# Designing a minibinder for a bacterial carboxypeptidase-like regulatory domain-containing protein

Target sequence: VSGSVKNSKSNESVAAVSVTVKSGTAGAYTDEHGNFKFTTTQKAPFTLVVSSVGFKTKEVTFTGSELNVDLDISYALGDEIVVAASRVPERI

Starting minibinder: PLNPYRLARRLRRLLRREPRRPMRVITRFTQRIQRGQGGTLSVADIKMRDYIIRMVLREHLANN

The predicted pose of the binder on its target:
Amino acid sequence: VSGSVKNSKSNESVAAVSVTVKSGTAGAYTDEHGNFKFTTTQKAPFTLVVSSVGFKTKEVTFTGSELNVDLDISYALGDEIVVAASRVPERI
Amino acid sequence: PLNPYRLARRLRRLLRREPRRPMRVITRFTQRIQRGQGGTLSVADIKMRDYIIRMVLREHLANN
């Protein structure tokens, strides 16, 4: 599994994004260039969960080809707006 | 298998050194862990680290 993650507004690569297999046990973080790569025995198609601090979580389908994922900024980090969560210390 | 308290302490220490560049700190933090694990992480490890990152970063932004 491989691909890249970018900010949907700036088109800049996003590092430190977690990419995990929703129905599996494997994942990785993106590097400083926004690229991720990890191995799994699970056969495509399957769902990836793409999540990062400062960005809204997105689920995408891996079909066997390299993925290009665009994430949308969660402004809670940059604006000091605190989103009260009933269950988790999470900004959204 | 890392101790979550040690991870949180380490991340807090790194953020103190570069308080204006938190995403740079977090990027280095995640890459170091991944390199030590051979490039593929377990979902359980990622969920724990994501929780620690979110908790520590929220704390950092509230104080800065």
């Amino acid at each position: 599994v491989s691909g890249s993650v970018k900010n949907s507004k700036s088109n800049e690569s996003v590092a430190a994004v977690s990419v995990t297999v929703k129905s599996g046990t494997a994942g990785a973080y993106t590097d400083e260039h926004g690229n991720f790569k990890f191995t799994t025995t699970q056969k495509a198609p399957f769902t990836l969960v793409v999540s990062s601090v400062g960005f809204k979580t997105k689920e995408v389908t891996f079909t066997g080809s390299e993925l290009n994922v665009d994430l949308d900024i969660s402004y809670a980090l940059g604006d000091e707006i605190v989103v009260a969560a009933s269950r988790v210390p999470e900004r959204i | 298998p890392l101790n979550p308290y040690r991870l949180a302490r380490r991340l807090r220490r790194l953020l103190r050194r570069e308080p204006r560049r938190p995403m740079r700190v977090i990027t280095r933090f995640t890459q170091r862990i991944q390199r030590g694990q051979g490039g593929t992480l377990s979902v359980a490890d990622i969920k724990m680290r994501d929780y620690i990152i979110r908790m520590v970063l929220r704390e950092h932004l509230a104080n800065n």

All structures and binding changes described here are a computational model's predictions, not experimental observations.

## Helix 3 and the target's strands

Is it likely to harm binding to put asparagine in place of the binder's Asp45, aspartate in place of Lys47 and asparagine in place of Asp50?

Prediction: Yes, likely very harmful. Against the starting design, our first reference, the variant fares far worse and has no reliable placement on the target. Only Asp50 has steady contacts in the reference, hydrogen bonding to the target's Ser18 and Tyr29, but this step cannot apportion blame.

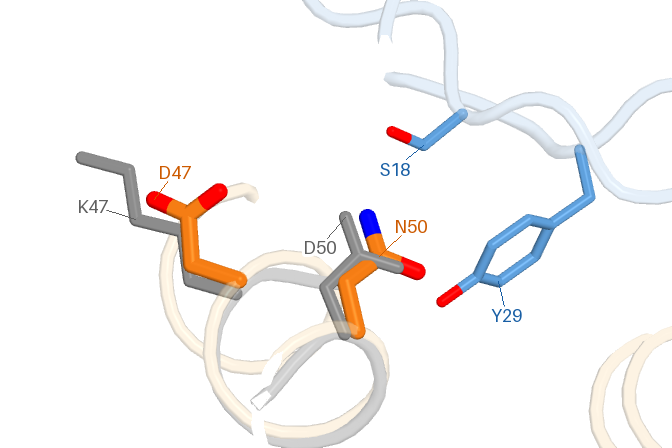
Asn50 and Asp47, overlaid on the reference pose near target Ser18 and Tyr29, with old side chains gray, new ones orange and target residues blue. In every panel, a dashed line is a polar contact in that particular model; the text goes by what most predictions agree on, which may be fewer bonds.

With only asparagine in place of Asp50, does the binder gain or lose affinity?

Prediction: It loses a great deal, again without a dependable pose. Asparagine removes the negative charge but has aspartate's size and could still hydrogen bond to the target's Ser18 and Tyr29, so the contacts alone do not explain the loss.

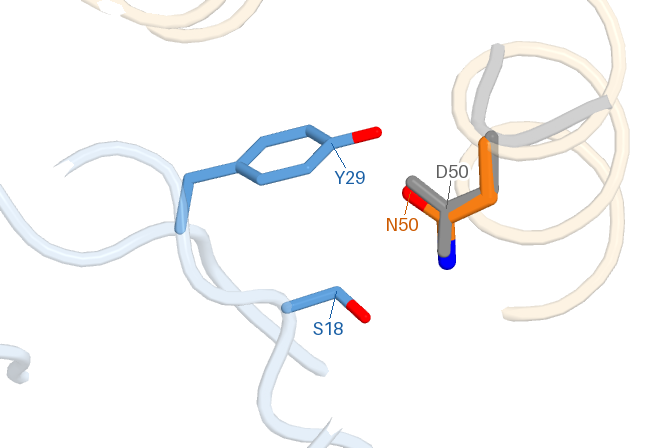
Asparagine in place of Asp50, overlaid on the reference pose beside target Ser18 and Tyr29.

What does valine in place of Ile46 do to binding?

Prediction: It weakens binding greatly, leaving the pose uncertain. Ile46 rests against the target's Thr20, Gly27, Ala28 and Tyr29. Valine is one carbon smaller and may fill this patch incompletely.

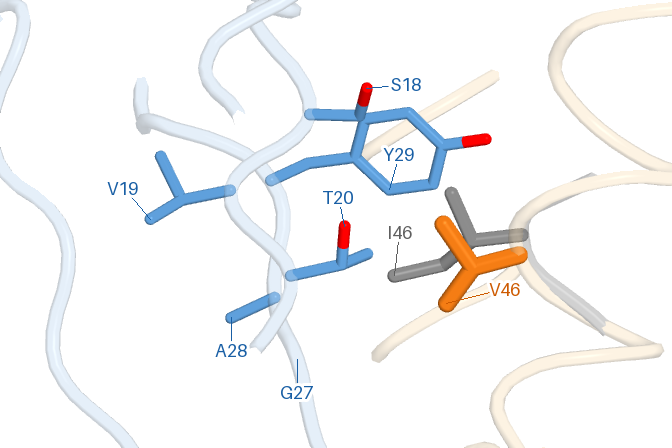
Valine in place of Ile46, overlaid on the reference pose by target Ser18 to Thr20 and Gly27 to Tyr29.

## The connecting loop and its flanking helices

Are histidine in place of Thr27, lysine in place of Leu41 and leucine in place of Val43 likely to be harmful together?

Prediction: Yes, severely, and no trustworthy complex emerges. In the reference, Thr27 touches the target's Ala15 and Glu32. Leu41 and Val43 form backbone hydrogen bonds with target Gly27 and Thr25, while their side chains cover target Tyr29 and Thr20, respectively. Added charge or bulk could disturb this close pairing.

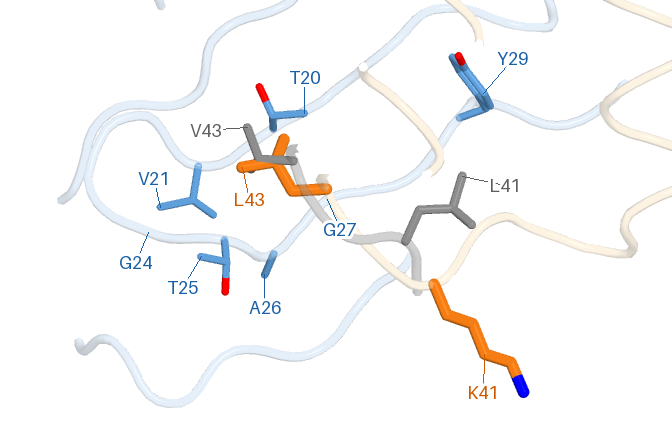
Leu43 and Lys41 near target Thr20, Thr25, Gly27 and Tyr29.

Is affinity gained or lost with isoleucine in place of Thr27, valine in place of Thr30 and methionine in place of Leu41?

Prediction: Much is lost, and the binder's placement becomes doubtful. The binder's Thr30 and Leu41 both lie against target Tyr29 in the reference. Both threonines lose their hydroxyl groups and position 41 loses its branching; any of these changes could be responsible.

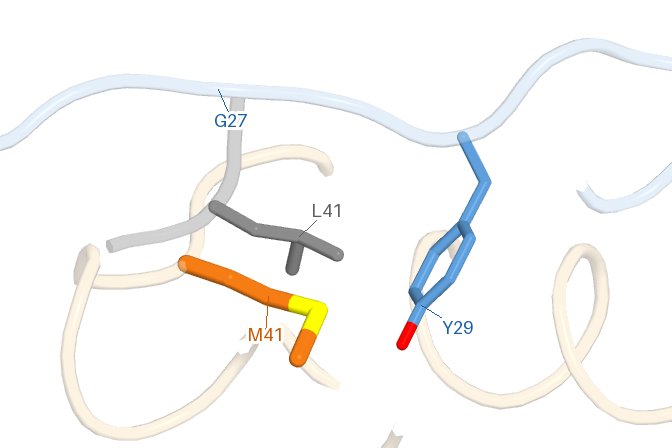
Methionine in place of Leu41, overlaid on the reference pose near target Gly27 and Tyr29.

How does phenylalanine in place of Leu41 affect binding?

Prediction: It weakens binding sharply, with no convincing pose. Both side chains are hydrophobic, so shape is the likelier cause. A rigid ring may not fit against target Tyr29 while the backbone stays paired with target Gly27.

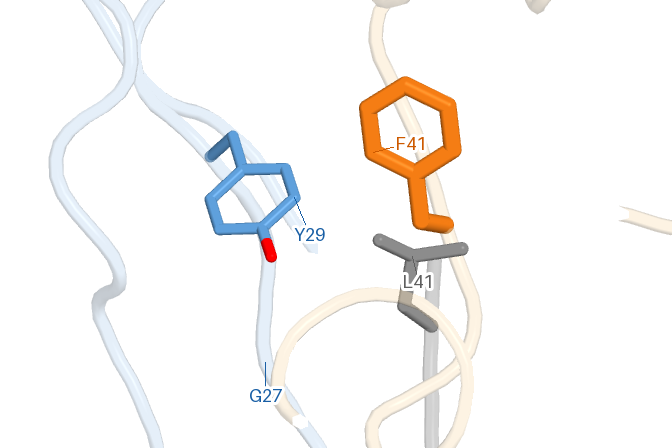
Phenylalanine in place of Leu41 near target Gly27 and Tyr29.

Is lysine in place of Gln31 likely to hurt binding?

Prediction: Yes, likely harmful. Gln31, on helix 2, hydrogen bonds to the backbone of target Thr30 and leans on target Asp31. Lysine gives up both for a salt bridge with target Glu32. That charge pair, probably exposed to water, seems a poor exchange for glutamine's close fit.

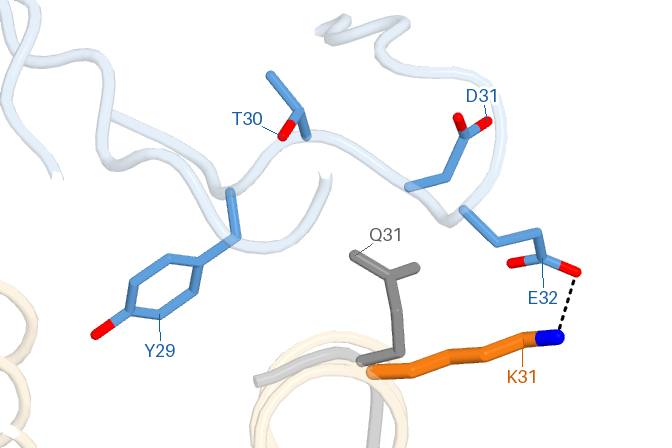
Lysine in place of Gln31 beside target Tyr29, Thr30, Asp31 and Glu32.

Does affinity rise or fall with leucine in place of Met23, isoleucine in place of Leu41 and phenylalanine in place of Arg58?

Prediction: It falls steeply, and the pose is unreliable. Neither Met23 nor Arg58 consistently touches the target in the reference. Isoleucine, which branches closer to the backbone, might upset the fit at target Gly27 and Tyr29, but its effect is not isolated.

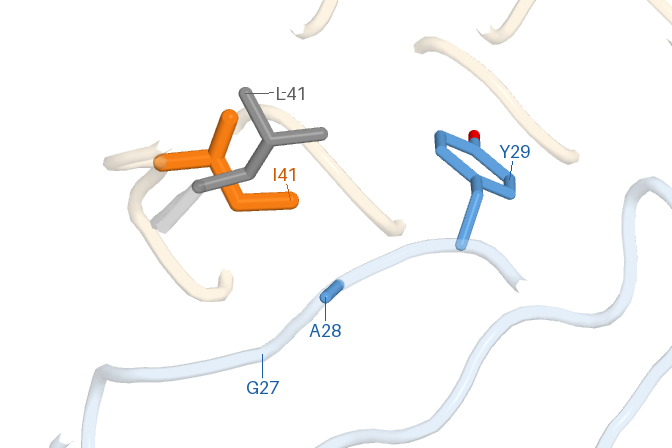
Isoleucine in place of Leu41, overlaid on the reference pose by target Gly27, Ala28 and Tyr29.

## Around the target's Tyr29

What do tyrosine in place of Thr30, asparagine in place of Arg54 and phenylalanine in place of Leu57 do to binding?

Prediction: They weaken it greatly, and no clear binding mode remains. In the reference, the binder's Thr30 meets target Tyr29, Arg54 hydrogen bonds to target Ser51, and Arg54 and Leu57 touch target Val53. The new rings may crowd these sites, or asparagine may be too short.

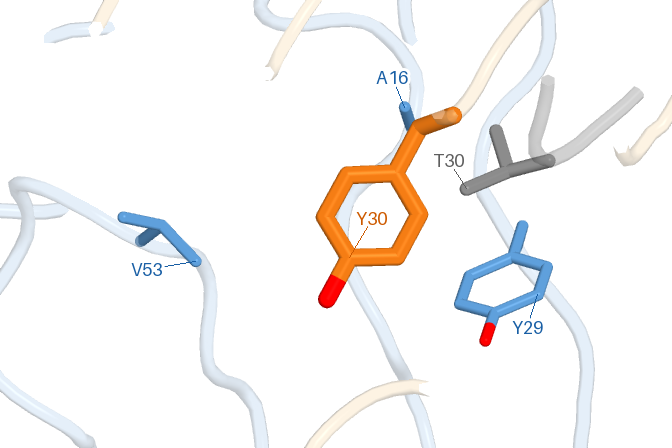
Tyrosine in place of the binder's Thr30, with target Ala16, Tyr29 and Val53.

Is binding likely to suffer with histidine in place of Gln34 and methionine in place of both Leu57 and Arg58?

Prediction: Yes, badly, with no credible pose. Gln34 lies over target Ala28 and Tyr29 and hydrogen bonds to the latter's backbone. Histidine may not reproduce that geometry, although the methionines could also contribute.

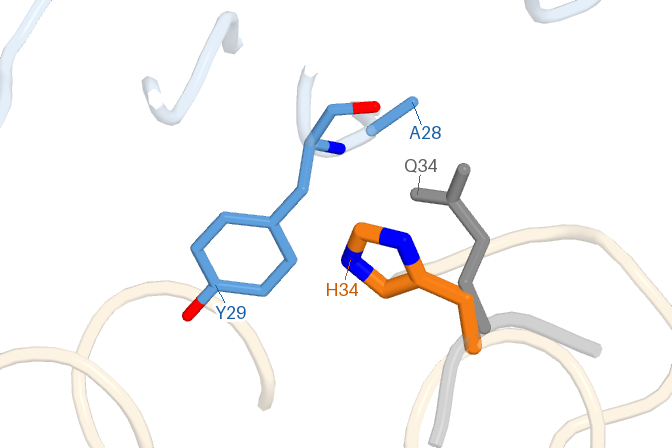
Histidine in place of Gln34, overlaid on the reference pose at target Ala28 and Tyr29.

Does the variant with isoleucine in place of Arg49 gain or lose affinity?

Prediction: It gains a great deal and becomes the reference. Arg49, on helix 3, only grazes target Tyr29, whereas isoleucine settles against it. The binder's Asp50 now also presses on that tyrosine, and Gln31 adds a hydrogen bond to its backbone. A compact hydrophobic side chain probably suits the ring better than a long, charged one and helps its neighbors seat.

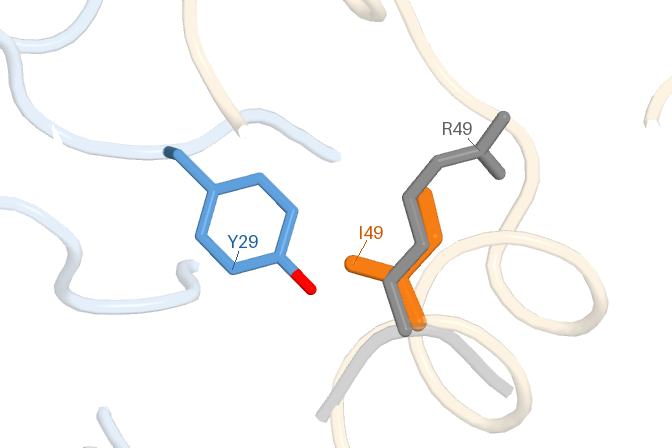
Isoleucine in place of Arg49 beside target Tyr29.

What happens to binding with tryptophan in place of the binder's Phe29 and asparagine in place of both Asp45 and Asp50?

Prediction: Binding strengthens, and this variant, which keeps Ile49, becomes the reference. Positions 29 and 45 have no lasting target contact before or after. Asn50 preserves aspartate's hydrogen bonds to target Ser18 and Tyr29 and its packing against the tyrosine. These contacts do not explain the gain, but the substitution at 50 that failed in the starting design is tolerated here.

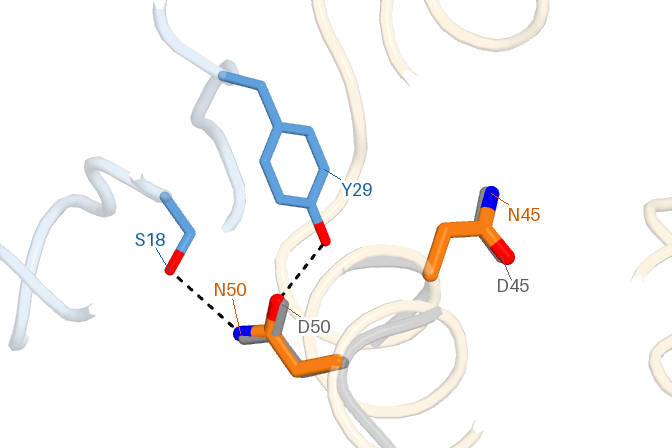
Asn50 and Asn45, with target Ser18 and Tyr29.

Is restoring aspartate in place of Asn50 likely to be harmful?

Prediction: No, likely neutral, so the reference keeps Asn50. Aspartate retains the hydrogen bonds to target Ser18 and Tyr29, though not the packing on the ring. The previous gain therefore probably comes from the binder's Trp29, Asn45 or both, and the preference at position 50 depends on the surrounding sequence.

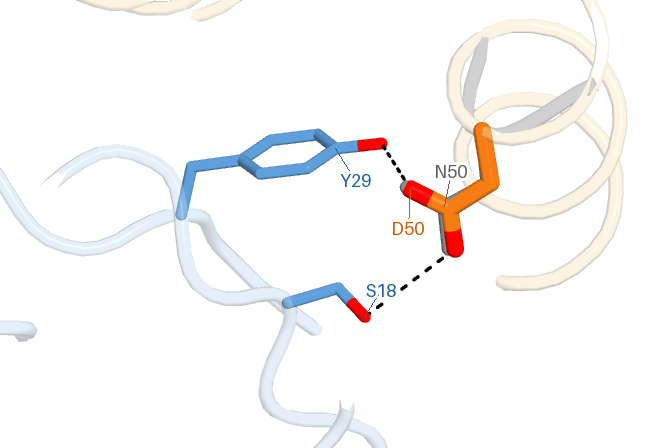
Aspartate in place of Asn50 beside target Ser18 and Tyr29.

## The edges of the interface and the target's Ser18

Does the binder gain or lose affinity with tyrosine in place of Met23, valine in place of Ile49 and tyrosine in place of Asn50?

Prediction: It loses heavily. Met23, which in this reference touches target Ser86 and Arg87, gives way to a ring against target Ala84 and Glu90. Val49 still reaches target Tyr29. Tyr50 loses the hydrogen bond to target Ser18, bonds to Tyr29 through its own backbone and lies across target Ser51 to Val53.

Elsewhere, Val43 leaves target Thr20, while Thr27 gains contact with target Asp31 and Arg58 forms a salt bridge with target Glu80. The combined changes may shift the binder off its preferred seat.

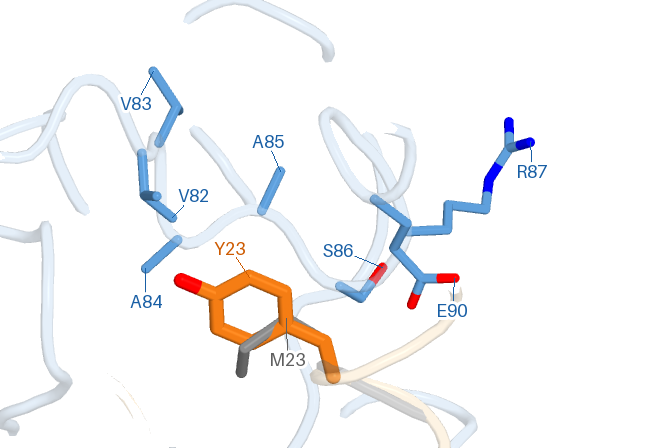
Tyrosine in place of Met23, with target Val82 to Arg87 and Glu90.

What is the effect of arginine in place of Met23, valine in place of Thr30 and arginine in place of Gln31?

Prediction: Binding weakens. Arg23 leaves target Ser86 and Arg87, hydrogen bonding to target Ser52 and the Ala15 backbone and touching Val88. Val30 maintains contact with target Tyr29. Arg31 trades hydrogen bonds to the target's Tyr29 and Thr30 backbone, and contact with Asp31, for a salt bridge with Glu32. That echoes lysine at 31, making it a plausible but unproven cause.

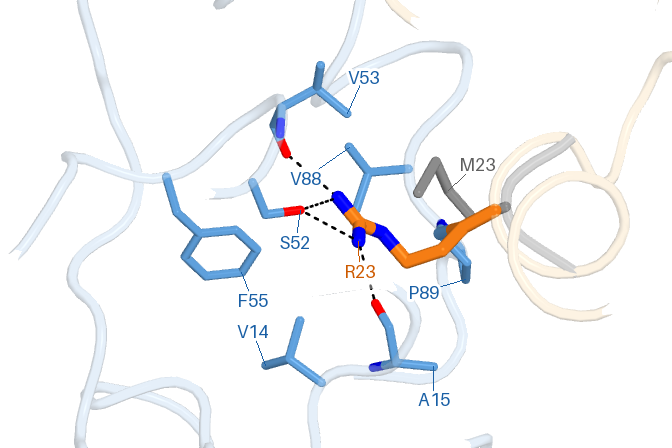
Arginine in place of Met23 near target Ala15, Ser52 and Val88.

Is lysine in place of Asn50 likely to impair binding?

Prediction: Yes, likely harmful. Lysine hydrogen bonds to target Ser18 and Ser51, and the binder's Thr27 gains contact with target Asp31. However, position 50 no longer rests on target Tyr29 and bonds to it only through the backbone. Since aspartate loses that packing without penalty, lysine's length, positive charge or missing side-chain bond to Tyr29 is the likelier problem.

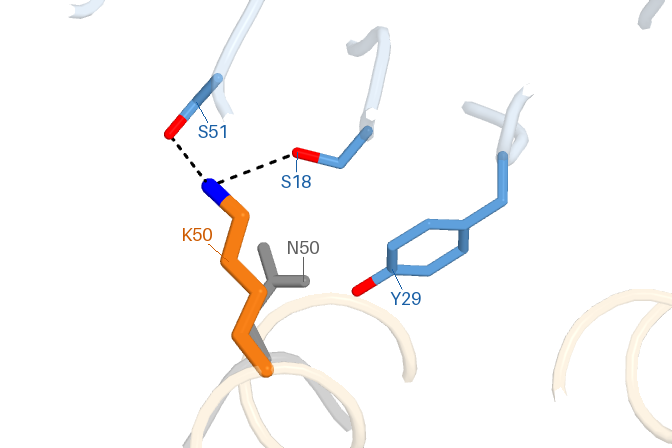
Lysine in place of Asn50 with target Ser18, Tyr29 and Ser51.

## The resulting complex

The best design carries Trp29, Asn45, Ile49 and Asn50. It is predicted to bind far better than the starting minibinder, with a confidently modelled interface.

Final sequence: PLNPYRLARRLRRLLRREPRRPMRVITRWTQRIQRGQGGTLSVANIKMINYIIRMVLREHLANN

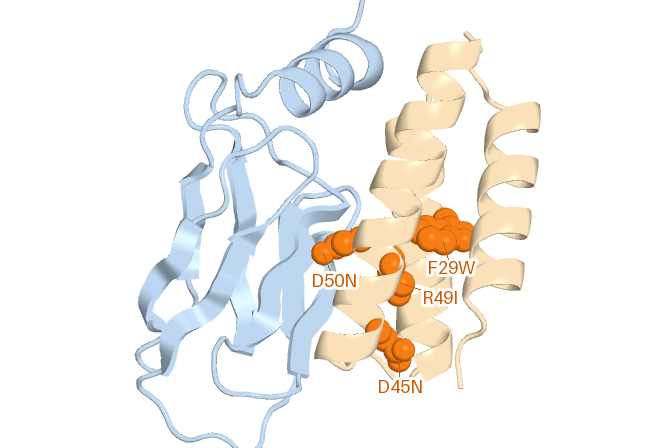
The final complex, with the target pale blue, the binder pale orange and side chains that differ from the start as orange spheres.

## What does this target want from a binder?

The predictions favor surrounding the target's Tyr29 with well-fitted aliphatic side chains: the binder's Leu41, Ile46 and Ile49, supported by Thr30. Isoleucine at 49 gives the clearest modelled gain, while valine at 46 and phenylalanine at 41 are each very costly.

They also favor neutral amides around this patch. Gln31 and Gln34 hydrogen bond to the target's backbone, and positive charges at 31 appear only in poorer designs. Position 50 suits a short polar side chain bonding to target Ser18 and Tyr29. Asparagine and aspartate both serve in the final background, though only aspartate does in the starting one; lysine, and possibly tyrosine, is best avoided.

The best model keeps the backbone pairing of Leu41 and Val43 with target Gly27 and Thr25. At its edges, Met23 meets target Ser86 and Arg87, and Leu57 and Leu61 meet target Val82, though their individual value is untested. Trp29 and Asn45 are worth retaining together, despite lacking steady target contacts. Overall, the predictions favor close fit around the target's tyrosine over added bulk or new salt bridges.